# Helix, strand and loop: designing a minibinder against a sterol-binding protein

The surface covered by this binder was a compact patch made from two helices, the end of a strand and the short loop after it. The target was a sterol-binding protein from Nitrospirillum, and the binder was a minibinder of 82 residues. Every structure and every outcome below was computed; nothing was measured in the laboratory.

Target sequence: MVSVEDFIESVVGKLKTAIAAKPAPAKSLKIKIKDVGVVLANAATVEAQEGAADTVITVSRSDFENLASGKLNPQMAYLQGKIKIEGDPAAALQWLPFIQGKVS

Starting binder sequence: SKKKLSEEDRERIRKIIIVTLMPYPNGEPEAKEFIKKKYGGEKGLKKAVKAAKKEAKEAADDGDEEAKELLKHLEEAEKLVN

Structure prediction before any mutation:
């Protein structure tokens, strides 16, 4: 089992890689990964930190892993209550491909 | 009268926006059935968007900043269903 800190670092790295491939959405994103930690993405900056964001996505570690690997469809995850979206909903939807690594 | 959306109202309206805006790149049949059952299909979703827009506008006119943002997204969603 990967440590909480290693997992968070992998999430930060994944988002940075995606932003390098395609410019980030203008609105900021906070990802709350239950029992793990928080990742804040604001423009080109991605850090494991708390903060204010224009949209907030809350998800379990396992559901995040399934989203990032393509095993879980984001639309179905939302309808099933596996992801919670707060704040600007259009901004959250723009960030989903970055979480999945589907930005090219 | 109450001029500010409750948290529950904002969540309900946000869900209407997300359901309307989220594309179906692979045509998931379960998502289509959810929309049919929950909103009565495309026509029912159109009615839900219009009703939510009226609610959000009333709150926005009274200075509810979160309602102003929801109204902006509801107006975009209305274009997609009409």
């Amino acid at each position: 089992m990967v440590s909480v800190e290693d997992f968070i670092e992998s999430v930060v790295g994944k988002l940075k890689t995606a932003i390098a491939a395609k410019p980030a959405p203008a609105k900021s994103l906070k990802i709350k990964i239950k029992d793990v930690g928080v990742v804040l993405a604001n423009a080109a900056t991605v850090e494991a930190q708390e903060g204010a964001a224009d949209t907030v996505i809350t998800v379990s570690r396992s559901d995040f892993e399934n989203l990032a690997s393509g095993k879980l469809n984001p639309q179905m995850a939302y309808l099933q209550g596996k992801i919670k979206i707060e704040g600007d909903p259009a901004a959250a939807l723009q960030w989903l491909p970055f979480i999945q690594g589907k930005v090219s | 009268s109450k001029k500010k959306l409750s948290e529950e109202d904002r969540e309900r309206i946000r869900k209407i926006i997300i359901v309307t805006l989220m594309p179906y790149p692979n045509g998931e049949p379960e998502a289509k059935e959810f929309i049919k059952k929950k909103y009565g299909g495309e026509k029912g979703l159109k009615k839900a968007v219009k009703a939510a827009k009226k609610e959000a506008k009333e709150a926005a006119d009274d200075g509810d900043e979160e309602a102003k943002e929801l109204l902006k997204h509801l107006e975009e969603a209305e274009k997609l269903v009409n």

On the target, one helix offered Gln75, Met76, Tyr78 and Leu79, and the other offered Pro89, Ala90 and Leu93. Between them came Lys84, Ile85 and Glu86 on the strand, then Gly87 and Asp88 in the loop. The patch was therefore largely nonpolar, with charged residues along one part.

The binder met it mainly with its first helix. There, Ile17, Ile18 and Met22 packed against nonpolar target residues, while Arg14 packed on Glu86 and Pro89 and hydrogen-bonded to the backbone of Gly87. Binder His73, on helix 4, hydrogen-bonded to target Asp88. Two binder acids sat near target acids: Glu11 by Glu86, and Glu69 by Asp88.

Each variant below was built on the current lead, the best design up to that point.

## 1. Leu21Val/Ala31Val

These swaps altered two nonpolar binder residues, on helices 1 and 2. The variant was predicted to bind worse, so the starting design remained the current lead. Leu21 had grazed target Ala90 and Leu93, and Ala31 had packed on target Gln75. With both valines in place, the binder could not be positioned reliably, so no new contacts can be read. One side chain shrank and the other grew; either change in size may have disturbed the fit.

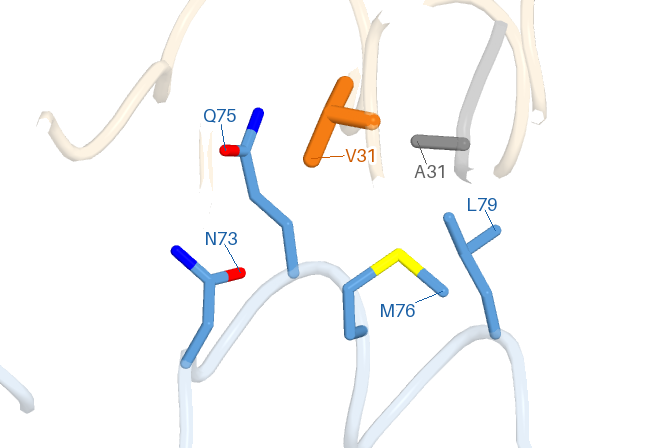
Close-up of Ala31Val, with the old side chain in gray, the new one in orange and target residues Asn73, Gln75, Met76 and Leu79 in blue. In every panel, a dashed line is a polar contact in that particular model; the text follows the consensus of the predictions, so the two can differ.

## 2. Tyr24Leu

This swap replaced an aromatic residue in the loop after helix 1. The variant was predicted to bind about as well as the current lead, and the swap was not kept. Tyr24 had only brushed target Gln75, whereas Leu24 packed on it. The slightly fuller contact brought no predicted gain, which suggests that the aromatic ring was not essential here.

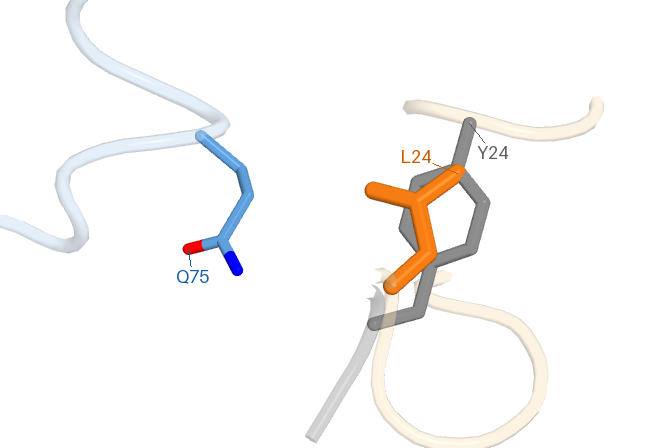
Close-up of Tyr24Leu beside target Gln75.

## 3. Glu11Asp/Glu30Ile/Val49Ile

Here the swaps fell on helices 1, 2 and 3 of the binder. The variant was predicted to bind better and became the current lead, carrying all three forward. Glu11 had placed a negative charge near target Glu86; the shorter Asp11 only skimmed target Lys84. Ile30 kept the packing on target Met76 that Glu30 had made, and residue 49 had no steady target contact before or after. Ala31 lost its packing on Gln75. Less like-charge repulsion and a nonpolar partner for Met76 both fit the gain, but the three swaps were not separated.

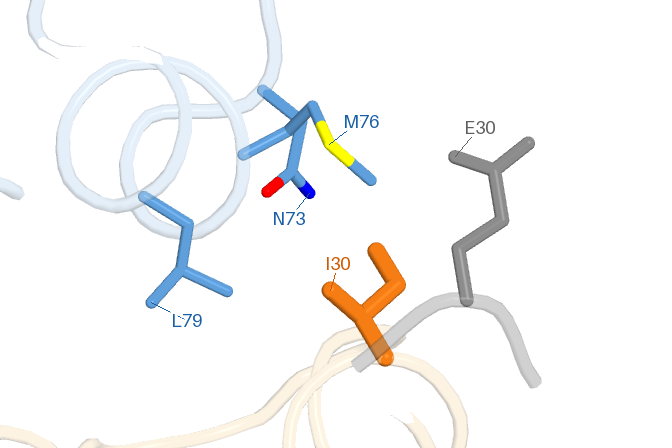
Close-up of Glu30Ile near target residues Asn73, Met76 and Leu79, with the old binder laid onto the new pose.

## 4. Lys15His/Phe34Tyr

One swap sat on helix 1 and the other on helix 2. Together they were predicted to bind better, and both entered the current lead. Lys15 had packed on target Tyr78; His15 kept that packing and added a hydrogen bond to the same residue. Tyr34 packed on target Leu79, just as Phe34 had. The new hydrogen bond is a likely contributor, although the pair was tested only together.

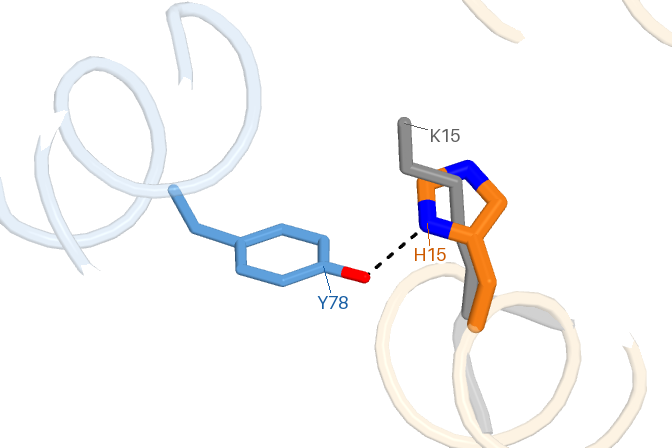
Close-up of Lys15His beside target Tyr78.

## 5. Glu69Ser

This swap removed a negative charge from helix 4. The variant was predicted to bind about equally well, and the current lead stayed as it was. Glu69 had sat near target Asp88, a like charge, while Ser69 made no steady target contact. Elsewhere, Leu21 packed on target Leu93 and the backbone of Met22 hydrogen-bonded to target Gln75, but His73 lost its packing on Asp88 and Ala90. Relief from repulsion may have been offset by that lost packing.

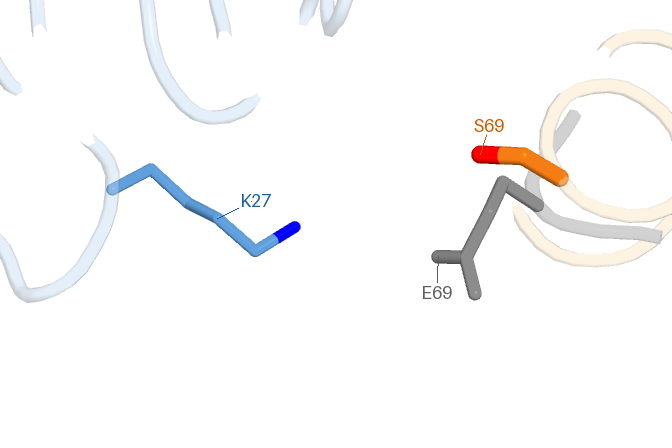
Close-up of Glu69Ser, with target Lys27 drawn.

## 6. Glu28Tyr/Ala31Gly

A loop residue gained an aromatic ring, and a residue on helix 2 lost its side chain. The variant was predicted to bind worse, leaving the current lead unchanged. Glu28 had grazed target Gln75, but Tyr28 found no steady partner. Gly31 touched Gln75 lightly, where Ala31 had made no steady contact. His15 also lost its hydrogen bond to target Tyr78, a loss that could account for the result, though neither swap can be blamed alone.

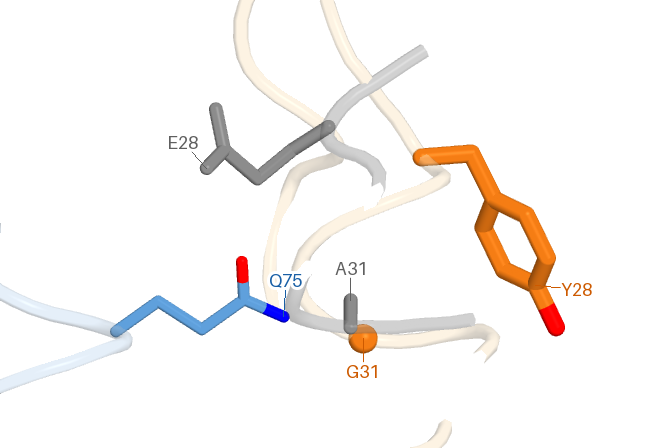
Close-up of Glu28Tyr/Ala31Gly near target Gln75, with the old binder laid onto the new pose.

## 7. Ile17Trp/Leu21Arg/Tyr24Lys

This variant put a large aromatic residue and a positive charge on helix 1, and a second positive charge in the loop. It was predicted to bind far worse, so the current lead held. Trp17 kept Ile17's packing on target Pro89 and added Ala90 and Leu93. Leu21 had brushed those last two residues; Arg21 instead made a backbone hydrogen bond to target Gln75. Lys24 lost the packing on Gln75 that Tyr24 had made. Other contacts came and went, including the loss of Ile18 on Ile85 and Met22 on Tyr78. A charged Arg21 may have suited the nonpolar surroundings poorly, but the three effects cannot be divided.

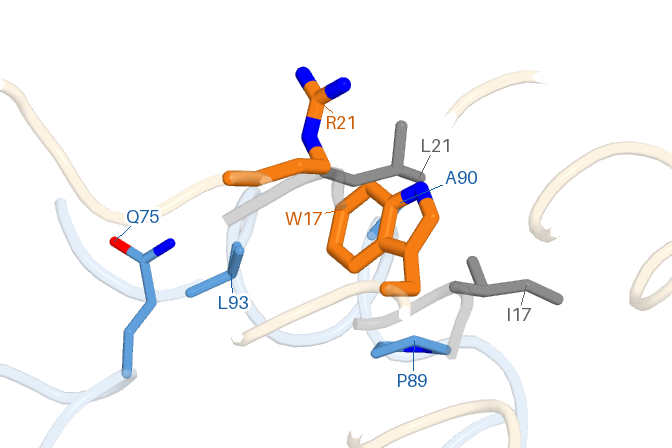
Close-up of Ile17Trp and Leu21Arg near target residues Gln75, Pro89, Ala90 and Leu93.

## 8. His73Asn

This swap replaced one polar side chain with a smaller one on helix 4. Predicted binding was about the same, and His73 stayed in the current lead. Asn73 kept the hydrogen bond to target Asp88 and the packing on Pro89. It lost the packing on Asp88 and Ala90 but hydrogen-bonded to the backbone of Ala90. Keeping a polar partner for Asp88 probably explains why so little changed.

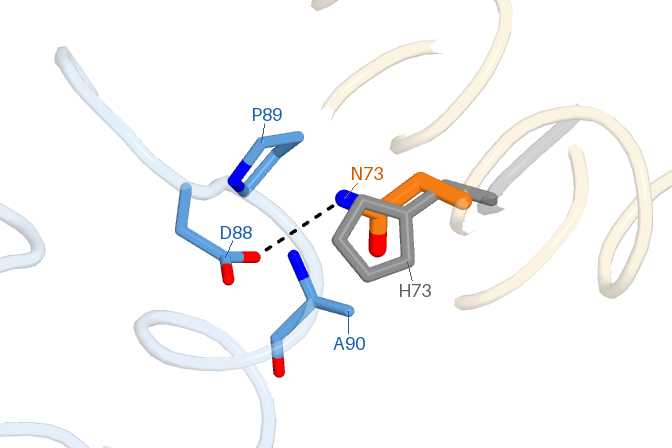
Close-up of His73Asn near target residues Asp88, Pro89 and Ala90.

## 9. Tyr24Ile/His73Lys

The loop received a branched nonpolar residue, and helix 4 a positive charge. The variant was predicted to bind worse, and neither swap was kept. Ile24 lost Tyr24's packing on target Gln75. Lys73 formed a salt bridge with target Asp88, but it also came close to the like charge of target Lys27 and gave up His73's packing on Pro89 and Ala90. That repulsion and lost packing may have outweighed the salt bridge, with an unknown share due to Ile24.

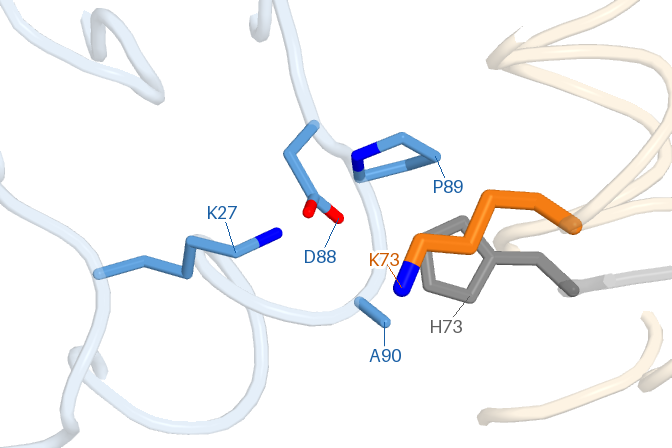
Close-up of His73Lys near target residues Lys27, Asp88, Pro89 and Ala90.

## 10. Arg14Ile/Leu21Ala/Glu28Leu

Two swaps fell on helix 1 and one in the following loop. The variant was predicted to bind far worse, so the current lead stood. Arg14 had packed on target Glu86 and Pro89 and hydrogen-bonded to the backbone of Gly87. Leu21 and Glu28 had made only light contacts. The new pose was too uncertain to interpret, but an isoleucine side chain cannot form the hydrogen bond that Arg14 made, which may be part of the cause.

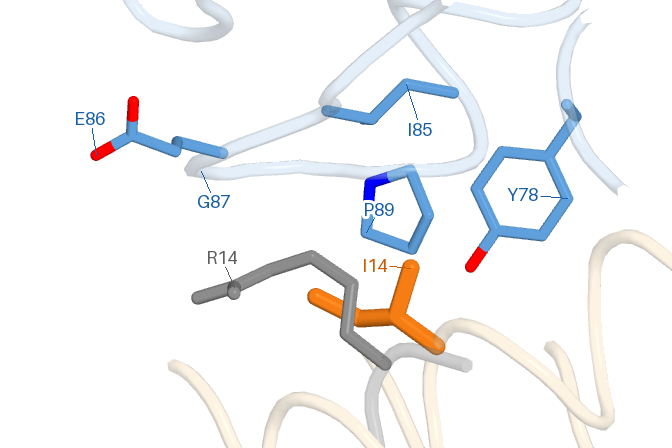
Close-up of Arg14Ile near target residues Tyr78, Ile85, Glu86, Gly87 and Pro89.

## 11. Pro23Ala

This single swap replaced a proline near the end of helix 1. The variant was predicted to bind better and became the current lead, so Ala23 was carried forward. Pro23 had made a backbone hydrogen bond to target Gln75; Ala23 made no steady target contact. Around it, Leu21 now packed on target Leu93, and Met22 exchanged Tyr78 for Leu79. Glu69 no longer sat near Asp88, and His73 lost its packing on that residue. Alanine suits a helix better than proline does, so the benefit may have come through the binder's own shape.

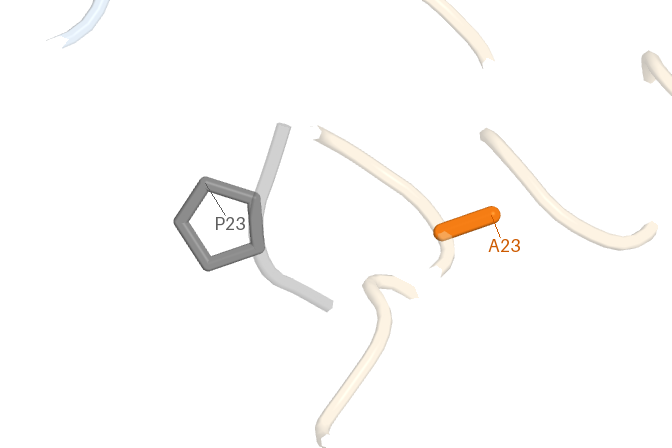
Close-up of Pro23Ala, with the old binder laid onto the new pose and no target residue near enough to be drawn.

## 12. Ile17Met

Helix 1 exchanged a branched nonpolar residue for a longer, unbranched one. The variant was predicted to bind far worse, and Ile17 was retained. Met17 still packed on target Pro89, and Glu7 even gained a salt bridge with target Lys84. Arg14, however, lost its packing on Ile85 and Pro89 and its hydrogen bond to the backbone of Gly87. The different side-chain shape may have disturbed Arg14's position; because this swap stood alone, the predicted loss belongs to it.

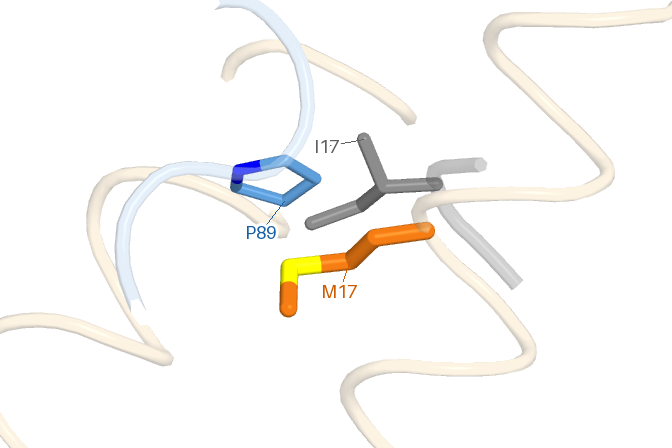
Close-up of Ile17Met beside target Pro89.

## 13. His15Met/Met22Ile

Both swaps lay on helix 1 and introduced nonpolar side chains. The variant was predicted to bind far worse, leaving the current lead in place. His15 had packed on and hydrogen-bonded to target Tyr78, while Met22 had packed on Gln75, Leu79 and Leu93. No dependable pose emerged for the new pair. Met15 could not be expected to replace the histidine's hydrogen bond, but Ile22 may have contributed as well.

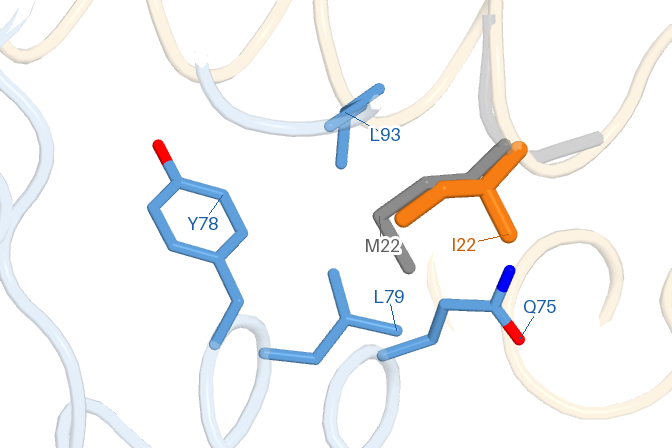
Close-up of Met22Ile near target residues Gln75, Tyr78, Leu79 and Leu93.

## 14. His15Trp/Ile18Trp

Two large aromatic residues were placed on helix 1. The variant was predicted to bind far worse, and the current lead did not change. His15 had engaged target Tyr78, while Ile18 had packed among Tyr78, Ile85, Pro89 and Leu93. The modelled position of the double variant was unreliable. Ile18 already touched four residues, so there may have been too little room for so much added bulk.

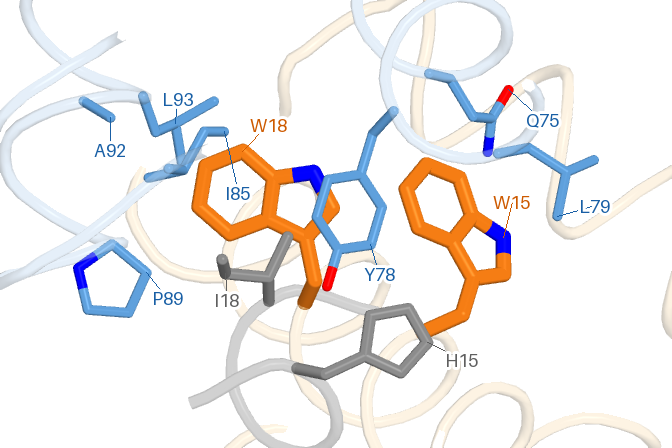
Close-up of His15Trp and Ile18Trp near target residues Gln75, Tyr78, Leu79, Ile85, Pro89, Ala92 and Leu93.

## 15. Arg14Trp/Ile18Val/Ala31Gly

This variant changed two positions on helix 1 and one on helix 2. It was predicted to bind far worse, so none of the swaps was adopted. Trp14 still packed on target Ile85, Glu86 and Pro89, but hydrogen-bonded to the backbone of Ile85 instead of Gly87. Val18 kept only Tyr78, losing Ile85, Pro89 and Leu93. Gly31 lost a light touch on Leu79, and His73 lost its hydrogen bond to Asp88. The smaller Val18 plausibly left nonpolar surface unfilled, though the swaps were not isolated.

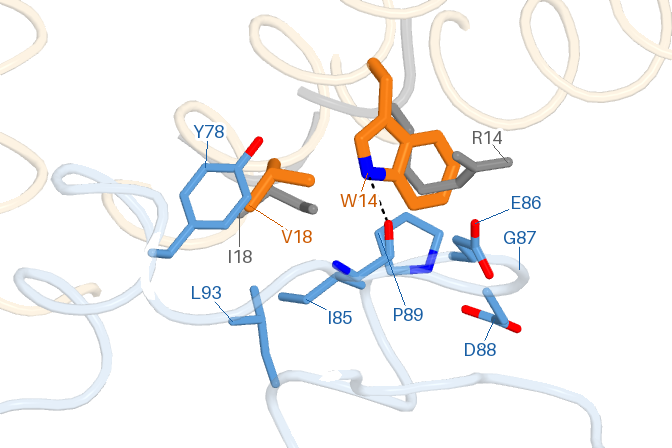
Close-up of Arg14Trp and Ile18Val near target residues Tyr78, Ile85, Glu86, Gly87, Asp88, Pro89 and Leu93.

## 16. Arg14Thr/Leu21Tyr/His73Gly

Two helix 1 residues and one on helix 4 were replaced. The variant was predicted to bind far worse, and the current lead remained. Thr14 still packed on target Ile85 and Pro89 but lost Glu86 and the hydrogen bond to the backbone of Gly87. Tyr21 packed on Ala90 and Leu93, as Leu21 had. Gly73 made no steady contact, ending the hydrogen bond to Asp88. Losing two hydrogen bonds is a reasonable explanation, despite a new salt bridge between Glu7 and target Lys84.

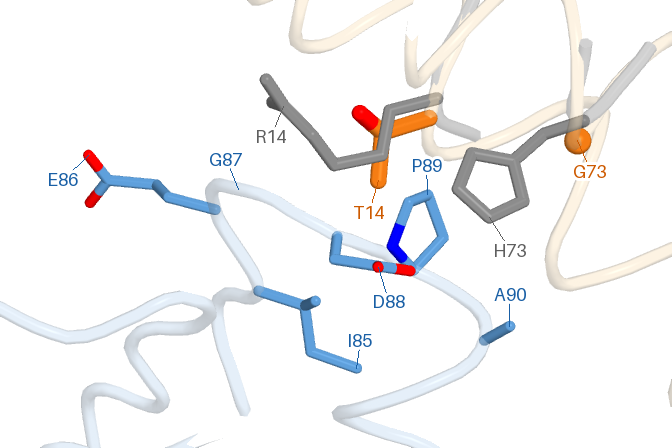
Close-up of Arg14Thr and His73Gly near target residues Ile85, Glu86, Gly87, Asp88, Pro89 and Ala90.

## 17. Arg14Lys/Leu21Gln

Position 14 kept its positive charge, while position 21 became polar. The variant was predicted to bind far worse, and the current lead was kept. Lys14 held none of Arg14's steady contacts with target Ile85, Glu86, Gly87 or Pro89. Gln21 packed on Ala90 but no longer on Leu93, and His73 lost its hydrogen bond to Asp88. Positive charge alone apparently did not replace the arginine, though Gln21 may share the blame.

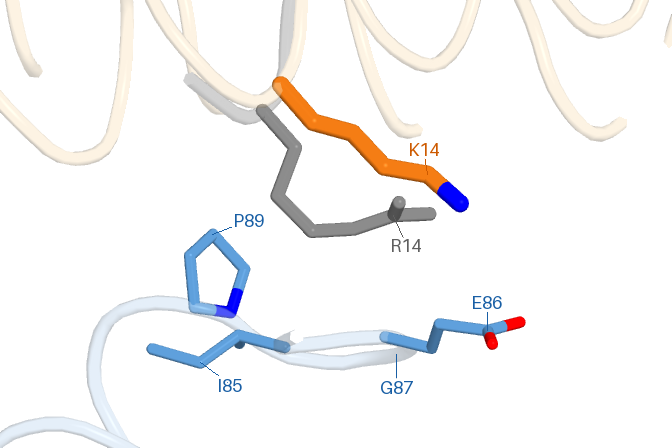
Close-up of Arg14Lys near target residues Ile85, Glu86, Gly87 and Pro89.

## 18. Val19Asn

This swap put a polar residue on helix 1 at the edge of the contact. The variant was predicted to bind worse, so Val19 stayed. Both side chains merely skimmed target Tyr78 and Leu79. Met22 gained packing on Tyr78, while Arg14 lost its packing on Ile85. Polar Asn19 may be less at ease near Leu79, but these modest contact changes do not fully explain the result.

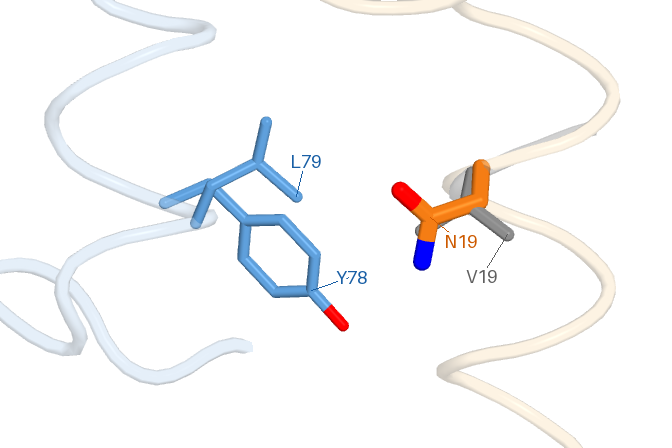
Close-up of Val19Asn near target residues Tyr78 and Leu79.

## 19. Glu28Leu/Tyr34Phe/His73Phe

Three polar residues, in the loop and on helices 2 and 4, became nonpolar. The variant was predicted to bind far worse, and the current lead was unchanged. Leu28 still packed on target Gln75, and Phe34 on Leu79. Phe73 packed on Asp88 and Pro89 but lost His73's hydrogen bond to Asp88. Arg14 also lost its contacts with Ile85, Gly87 and Pro89. A nonpolar ring is a poor substitute for a polar partner beside Asp88, which may explain part of the drop.

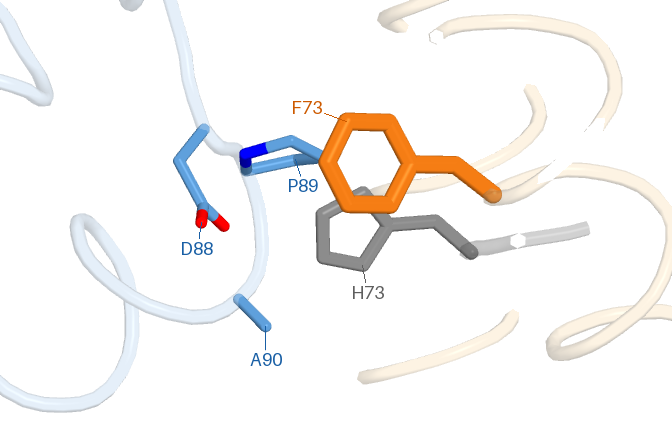
Close-up of His73Phe near target residues Asp88, Pro89 and Ala90.

## The final design

The last current lead was the overall best, and it was predicted to bind far better than the starting design. It carried Glu11Asp, Lys15His, Pro23Ala, Glu30Ile, Phe34Tyr and Val49Ile.

Final binder sequence: SKKKLSEEDRDRIRHIIIVTLMAYPNGEPIAKEYIKKKYGGEKGLKKAIKAAKKEAKEAADDGDEEAKELLKHLEEAEKLVN

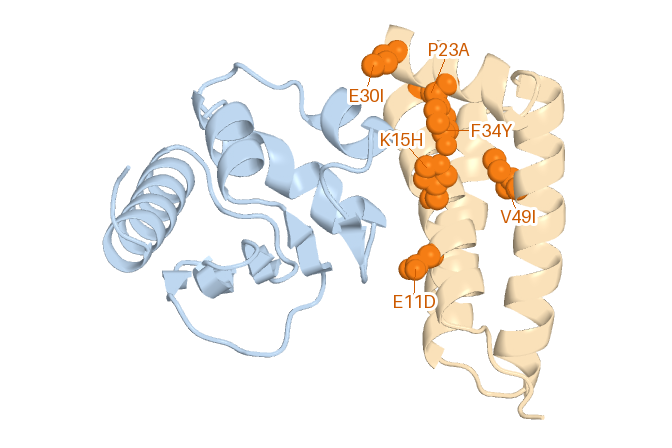
The whole final complex, with the target in pale blue, the binder in pale orange and the side chains that differ from the start shown as orange spheres.

## What this target wants from a binder

The predictions favor a nonpolar first helix with a few well-placed polar groups. Ile17 and Ile18 should stay branched and mid-sized: Met17 alone was predicted to be far worse, while Trp17, Trp18 and Val18 failed only in combinations. Leu21 and Met22 serve the nonpolar surface around target Leu93. No replacement tried at either position helped, though none was tested alone. Val19 is best left nonpolar.

Arginine is favored at position 14, where it reaches target Ile85, Glu86, Pro89 and the backbone of Gly87. Ile, Trp, Thr and Lys all appeared in far worse variants, always with other swaps. His15 suits target Tyr78 by combining packing with a hydrogen bond, and position 73 needs a polar partner for target Asp88. His and Asn were predicted to be about equal there, while Lys, Gly and Phe appeared only in losing combinations.

On helix 2, Ile30 suits target Met76 and Leu79, and an aromatic residue at position 34 covers Leu79. Ala23 is favored over proline even without a steady target contact. Positions 24 and 69 look more forgiving, since Leu24 and Ser69 each changed little alone.

The main things to avoid are acids crowding target Glu86, extra bulk where the helix already fits closely, and swaps that cost Arg14 its contacts. A new salt bridge or wider packing did not by itself ensure better predicted binding.